A minibinder against a Moraxella YqcG toxin domain

The binder covered a largely helical surface, edged by loops, on the Toxin YqcG C-terminal domain-containing protein from Moraxella. All structures and binding effects described here were predicted by computation, and none was measured.

Target sequence: MDVLKQEQGKAGVPNVSQPISGSQAIRQIENGQAVPVGYSRDTQGRLRDSQGRYVSNPDNPKVGDLYSRPSLRVNIKEQIMADYEKLPNGDYRHKTTRTVVKAPVDFGHAYGYEHRRLVLAAQQTGLTQAQFNDFVNSRPDYFRLENRADNQSHRYEKPGNGDLQKIIEDINKFKTQRGIK

Starting binder: DEYDEDRYEFLRELIEYYEEQLRRARAYEDEMNDGERLNLEEMEEDYNEARRLLRRAEIRMERRRRQ

In silico complex, binder last:
């Protein structure tokens, strides 16, 4: 069992234990069980893992609050944009699918790769926030241009967790490529 | 040329995007956890990179005009 399996914390302390995942911790707490080993509550009652990351939001304890949403780096945004052409009216057309996205646009998560789903996969594979940011920024294919109003409404998000295993596999490949245990 | 102008416009739009996102994030900075603070710092670095790239594009376009 690799003693480096866990996430790097803010302080950089190696996690030598094998605590259950944050998603498993949330499920146990939602089922009325005690806070699992490796987790604690802060002074505001918010659940934190052994590296101090939030596991749930006390005001809205959804799994999607376990990792902060990463900023996409400029080169990754350029890679996403390379699949689109700008139309004279300011809208964008995908070069392959020919789908038109009305301006103003955001860089949105592709269908099935919503932030909440990425968070679940990251938690089950033990990424730190920094590693999660690096992973997300290794996957331009997880993103697309999206109309800002549609993005803010969450209208085009895939329900359920059916694609979670693929994302876990992608993270495990990333960890191997980067020497993360 | 058109490549330089297209990239310039993309970078301008990206800078506006970062300015809005940073404005929103800074409104809640005092309530941020460590992960959120890390991501704010990374977004600021991305914003500064976009500004550097825009400046380089401007210089290149100006040199081309002087030829």
């Amino acid at each position: 069992m690799d003693v480096l399996k866990q996430e790097q914390g803010k302080a950089g302390v190696p996690n030598v234990s094998q605590p259950i995942s944050g998603s498993q911790a949330i499920r146990q707490i939602e089922n009325g069980q005690a806070v699992p080993v490796g987790y604690s509550r802060d002074t505001q009652g918010r659940l934190r893992d052994s590296q101090g990351r939030y596991v749930s939001n006390p005001d809205n304890p959804k799994v999607g609050d376990l990792y902060s949403r990463p900023s996409l780096r400029v080169n990754i945004k350029e890679q996403i944009m390379a699949d689109y052409e700008k139309l004279p009216n300011g809208d964008y057309r995908h070069k392959t699918t020919r789908t038109v996205v009305k301006a103003p646009v955001d860089f949105g998560h592709a269908y099935g790769y919503e932030h909440r789903r990425l968070v679940l996969a990251a938690q089950q594979t033990g990424l730190t926030q920094a590693q999660f940011n690096d992973f997300v920024n290794s996957r331009p294919d997880y993103f697309r241009l999206e109309n800002r109003a549609d993005n803010q409404s969450h209208r085009y998000e895939k329900p359920g967790n059916g694609d979670l295993q693929k994302i876990i596999e992608d993270i495990n490949k990333f960890k191997t490529q980067r020497g993360i245990k | 040329d058109e490549y330089d102008e297209d990239r310039y416009e993309f970078l301008r739009e990206l800078i506006e995007y970062y300015e809005e996102q940073l404005r929103r994030a800074r409104a809640y900075e005092d309530e941020m956890n460590d992960g959120e603070r890390l991501n704010l710092e990374e977004m600021e670095e991305d914003y500064n990179e976009a500004r550097r790239l825009l400046r380089r594009a401007e210089i290149r376009m100006e040199r081309r005009r002087r030829q």

At the outset, the binder's first helix laid Phe10, Leu14 and Tyr18 along the target helix running from Val74 to Met81. Its second helix met the target's Arg73, Gln129, Ala130 and Asn133.

The first variant had arginine in place of Gly35 and proline in place of Asp46, and it ranked far lower. No reliable binding arrangement emerged. Gly35 had grazed the target's Ser68 and Gln129, and Asp46 had rested against Arg73. Crowding by arginine or helix disruption by proline could have been responsible.

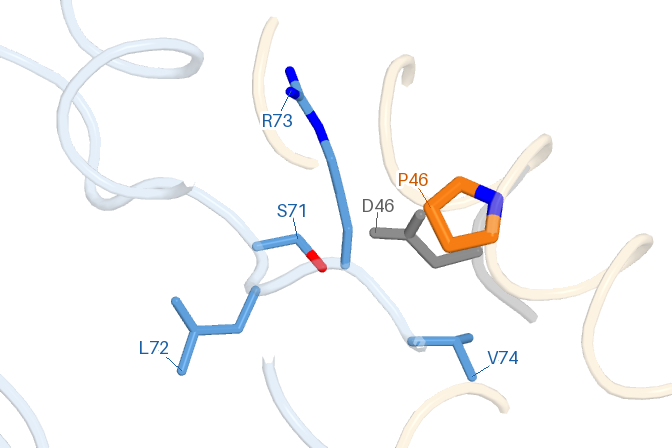
Proline in place of Asp46, overlaid on the earlier pose near Ser71 to Val74, with the old side chain gray, the new one orange and target residues blue. Dashes in these pictures mark polar contacts in a single prediction; the text counts only contacts that most of the models share.

Glycine in place of Asp34, with lysine in place of Met43, brought a large predicted loss and left the binder's placement uncertain. Asp34 had made no lasting contact and Met43 only brushed the target's Ser71, so contacts explained little. Glycine may have loosened the second helix.

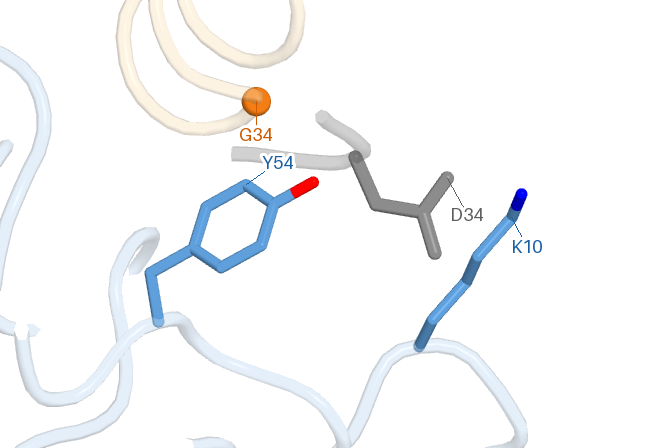
Glycine in place of Asp34, overlaid on the earlier pose near target Lys10 and Tyr54.

Arginine in place of Glu2 was computed to be favorable, and this variant became the working design. The binder shifted, but neither residue held a contact with the target, leaving the gain from this charge reversal unexplained.

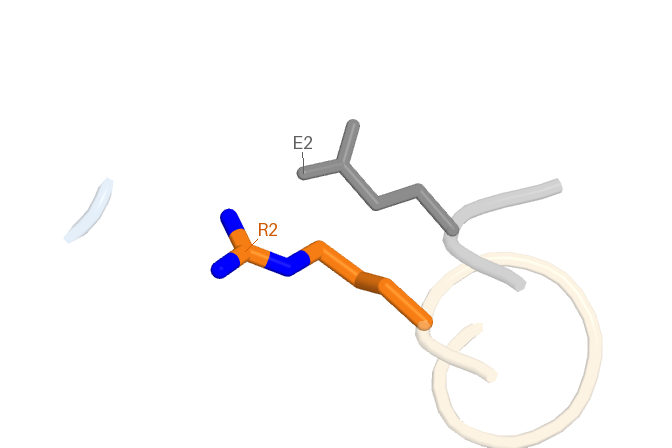
Arginine in place of Glu2, with no target residue close enough to show.

With glutamine in place of Asp46 and valine in place of Glu49, the ranking was essentially unchanged, and neither was kept. Asp46 had by now been hydrogen-bonding to the target's Ser71; glutamine bonded instead to the Val74 backbone while still lying against Arg73. Valine touched Val74 as glutamate had. Neither negative charge seemed essential.

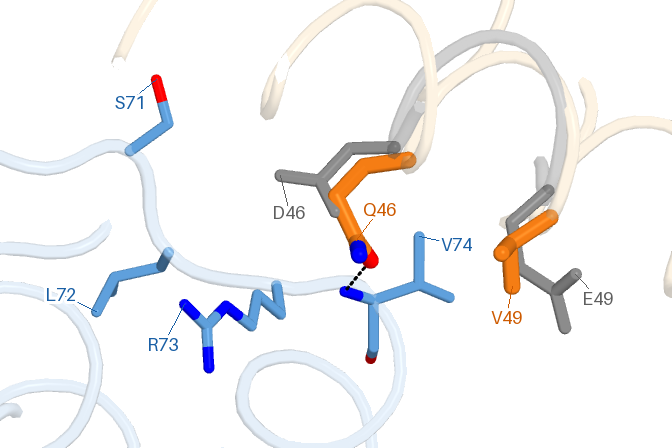
Glutamine in place of Asp46 and valine in place of Glu49, beside target Ser71 to Val74.

Threonine in place of both Gly35 and Asp46 made the modelled interaction much weaker, with no dependable pose. Threonine branches close to the backbone and suits helices poorly, which might have mattered beside the target's Ser68 and Gln129, beside Arg73, or at both sites.

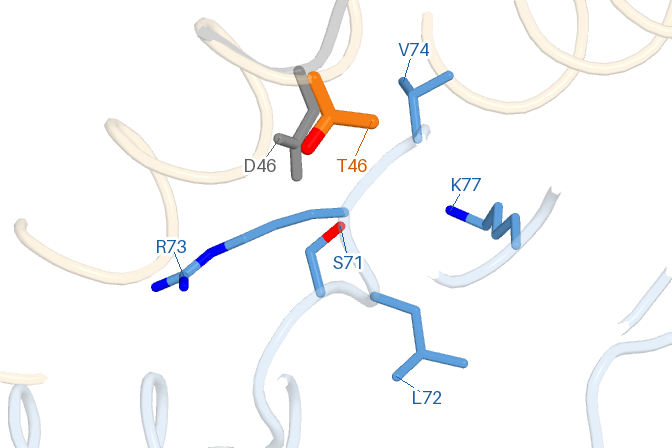
Threonine in place of Asp46, overlaid on the earlier pose near target Ser71 to Val74 and Lys77.

Methionine in place of Phe10 left the ranking about level and was not adopted. The ring had lain against the target's Met81 and Phe107, whereas methionine met Glu78 and Met81. As the binder moved, its Leu14 traded Val74 for Met81, and its Glu13 gained bonds to Lys86 and Tyr92. These adjustments may have offset the missing ring.

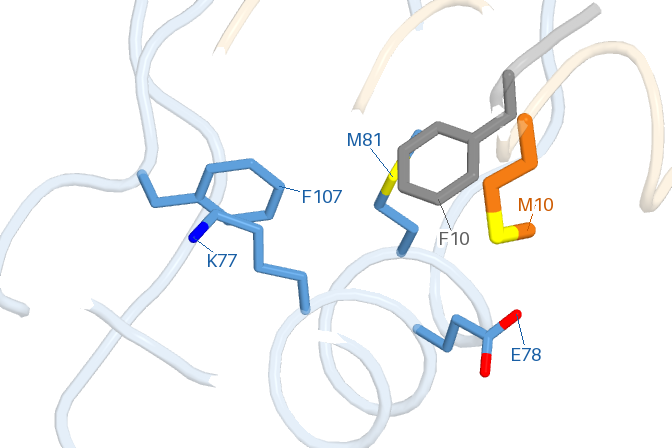
Methionine in place of Phe10, among target Lys77, Glu78, Met81 and Phe107.

The modelled interface deteriorated sharply with alanine in place of Leu14 and phenylalanine in place of Leu38. The binder could no longer be placed with confidence. Leu14 had covered the target's Val74 and Lys77, and Leu38 had fitted against Gln129 and Ala130. Alanine may have been too small, or phenylalanine too bulky.

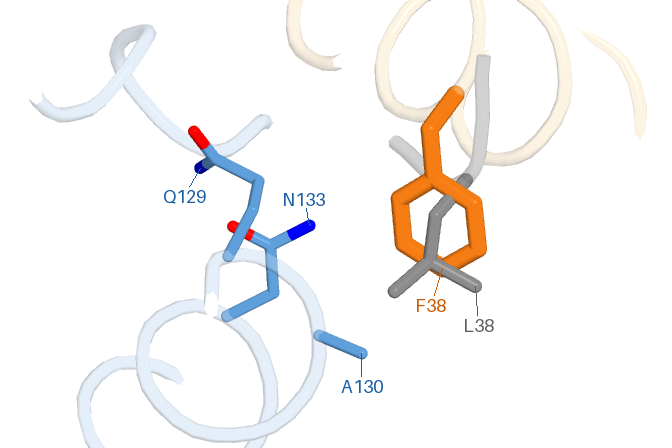
Phenylalanine in place of Leu38, near target Gln129, Ala130 and Asn133.

Alanine in place of Asn33, together with lysine in place of Glu42, was computed to be strongly unfavorable and gave no trustworthy pose. Asn33, in a loop, had no stable target contact. Glu42 had formed a salt bridge with the target's Arg73 and a hydrogen bond with Asn133, making repulsion between lysine and Arg73 the likelier, though unisolated, cause.

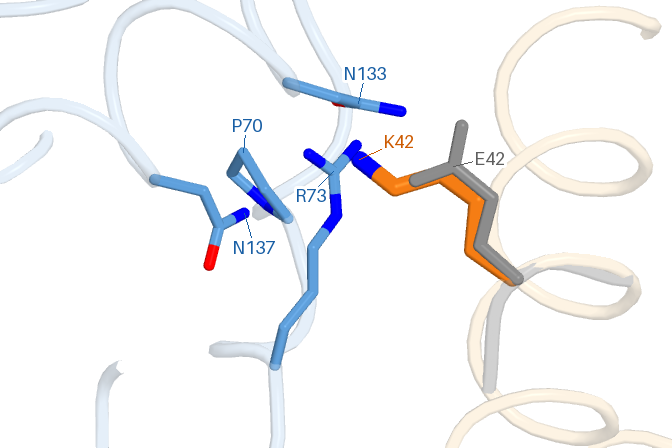
Lysine in place of Glu42, overlaid on the earlier pose near target Pro70, Arg73, Asn133 and Asn137.

A variant with alanine in place of Tyr18 and tyrosine in place of Asp46 ranked much lower, its position on the target unresolved. Tyr18 had packed against the target's Val74 and hydrogen-bonded to Lys77 and the Leu72 backbone. Alanine could supply no such side-chain bonds, and a ring at position 46 may have crowded Arg73.

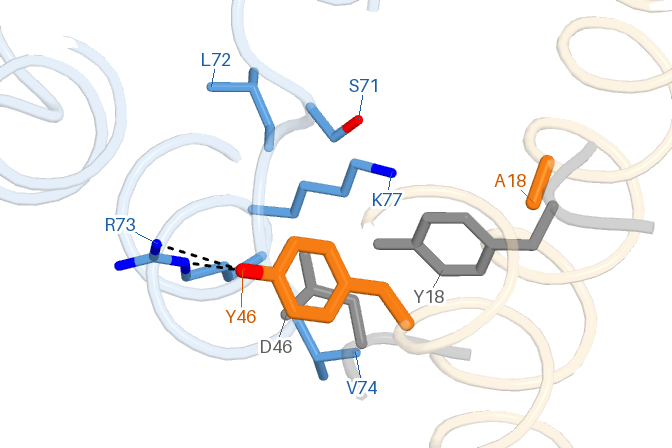
Tyrosine in place of Asp46 and alanine in place of Tyr18, near target Ser71 to Val74 and Lys77.

Glutamate in place of Tyr17 and alanine in place of Arg24 yielded a predicted gain, and both entered the working design. Tyr17 had lacked a steady partner, but glutamate formed a salt bridge with the target's Arg148. The binder's Phe10 also picked up Lys77, while position 24 remained out of contact. The charge pair plausibly helped, although the replacements were not tested separately.

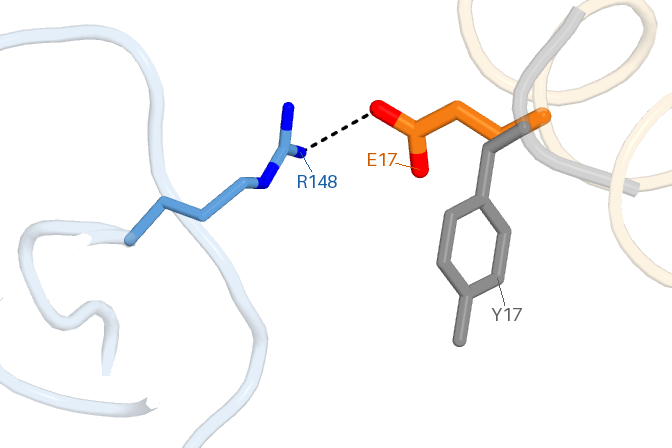
Glutamate in place of Tyr17, beside target Arg148.

Lysine in place of Arg7, combined with tryptophan in place of Glu31, caused a steep predicted loss, and no convincing complex formed. Arg7 had paired with the target's Glu78, and Glu31 had just reached Arg53. Lysine retained the charge but perhaps not the geometry, while tryptophan exchanged an acid for bulk beside an arginine.

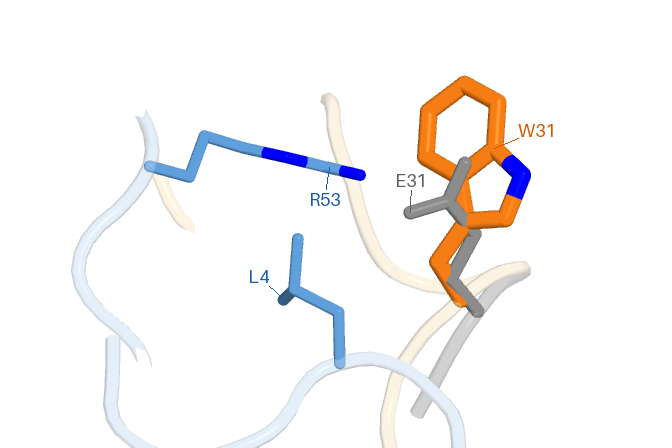
Tryptophan in place of Glu31, overlaid on the earlier pose near target Leu4 and Arg53.

Histidine in place of Leu38 and phenylalanine in place of Asp46 also ranked far lower, without a secure pose. A polar ring may have fitted poorly where leucine had met the target's Gln129 and Ala130, and a nonpolar ring may have been awkward against Arg73.

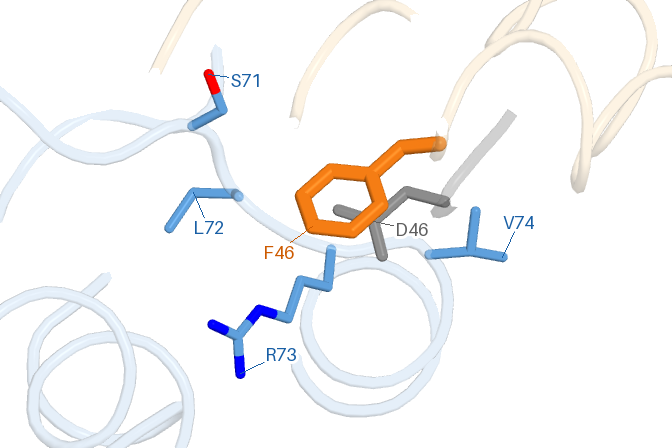
Phenylalanine in place of Asp46, near target Ser71 to Val74.

With leucine in place of Met32, the modelled interaction became weaker. Methionine had made no persistent contact from its loop, whereas leucine skimmed the target's Arg46 and Tyr54 as the binder shifted. Such light contacts did not account for the decline.

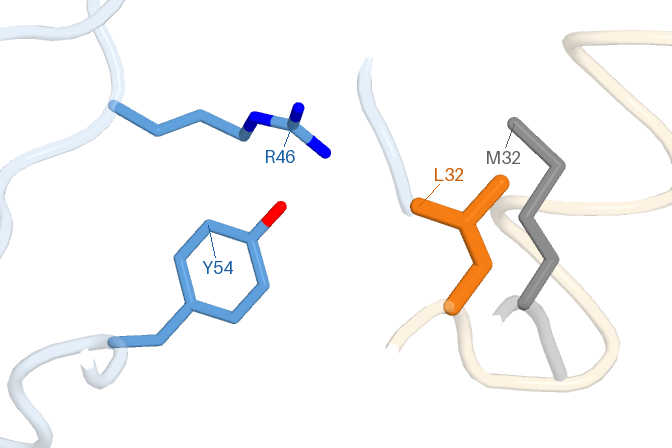
Leucine in place of Met32, near target Arg46 and Tyr54.

The modelled interface improved with lysine in place of Gln21 and arginine in place of Tyr28, and both were carried forward. Neither position held onto the target before or after, suggesting an indirect effect. In the shifted pose, the binder's Asp34 hydrogen-bonded to Tyr54 and made a backbone-mediated bond with Ser56. The gain came despite binder Arg26 approaching the like-charged Arg53, and despite Glu17 losing Arg148, Tyr18 losing Leu72 and Met43 losing Ser71.

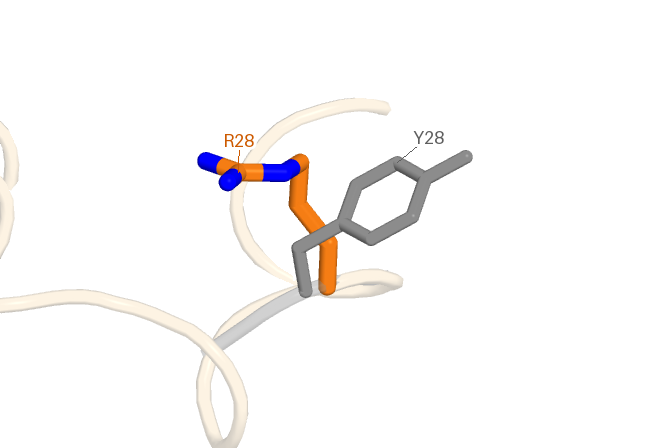
Arginine in place of Tyr28, with the earlier binder overlaid on the new pose and no target residue close enough to show.

Histidine in place of both Glu36 and Glu45 was computed to be highly unfavorable. His36 rested on the target's Ser68, which glutamate had only grazed. His45, however, lost the hydrogen bonds from Glu45 to the target's Ser21, Ser23 and the Gly22 backbone, and the binder moved, breaking the bonds made by its Asp34. Removing a carboxylate from the start of a target helix, where backbone amides welcome one, was the more plausible cause.

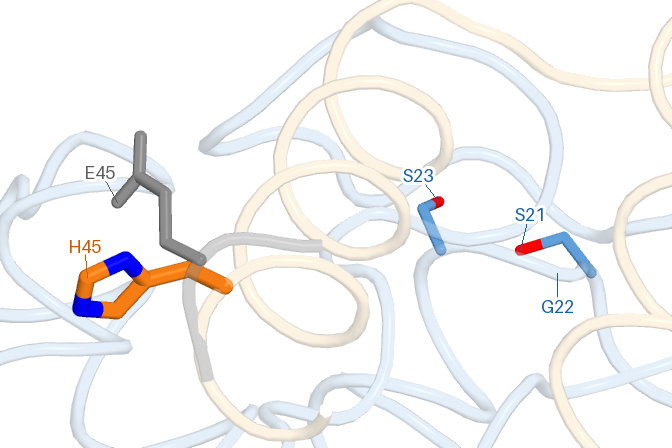
Histidine in place of Glu45, near target Ser21, Gly22 and Ser23.

The best design therefore carried Arg2, Glu17, Lys21, Ala24 and Arg28. It ranked far higher than the starting binder, with a confidently predicted interface.

Final binder: DRYDEDRYEFLRELIEEYEEKLRAARAREDEMNDGERLNLEEMEEDYNEARRLLRRAEIRMERRRRQ

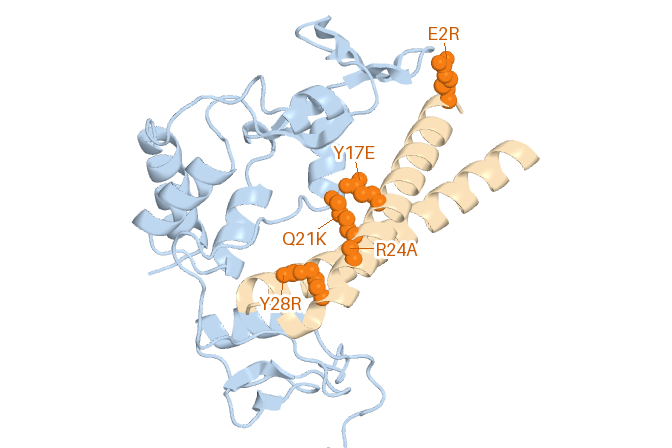
The final complex, with the target pale blue, the binder pale orange and side chains differing from the start as orange spheres.

On the binder's first helix, the predictions favored Arg7 opposite the target's Glu78, phenylalanine or methionine at position 10 against Met81, and Leu14 and Tyr18 along Val74 and Lys77. On the second, they favored Leu38 against Ile26, Gln129 and Ala130, Glu42 between Arg27 and Arg73, and Glu45 at Ser21 to Ser23. Binder Asn39 added hydrogen bonds to Ser68, Arg69 and Asn133, and Asp34 to Tyr54. Position 46 accepted aspartate or glutamine.

The predictions argued against proline, threonine or aromatic rings at position 46, rings at 38, larger residues at 35, alanine at 14 or 18, lysine at 42 and histidine at 45, though each was tested only alongside another replacement. Leucine at 32 was unfavorable by itself. Every predicted gain came from positions that had lacked steady target contact, so the approach favored was to preserve the central contacts and vary the charges around them.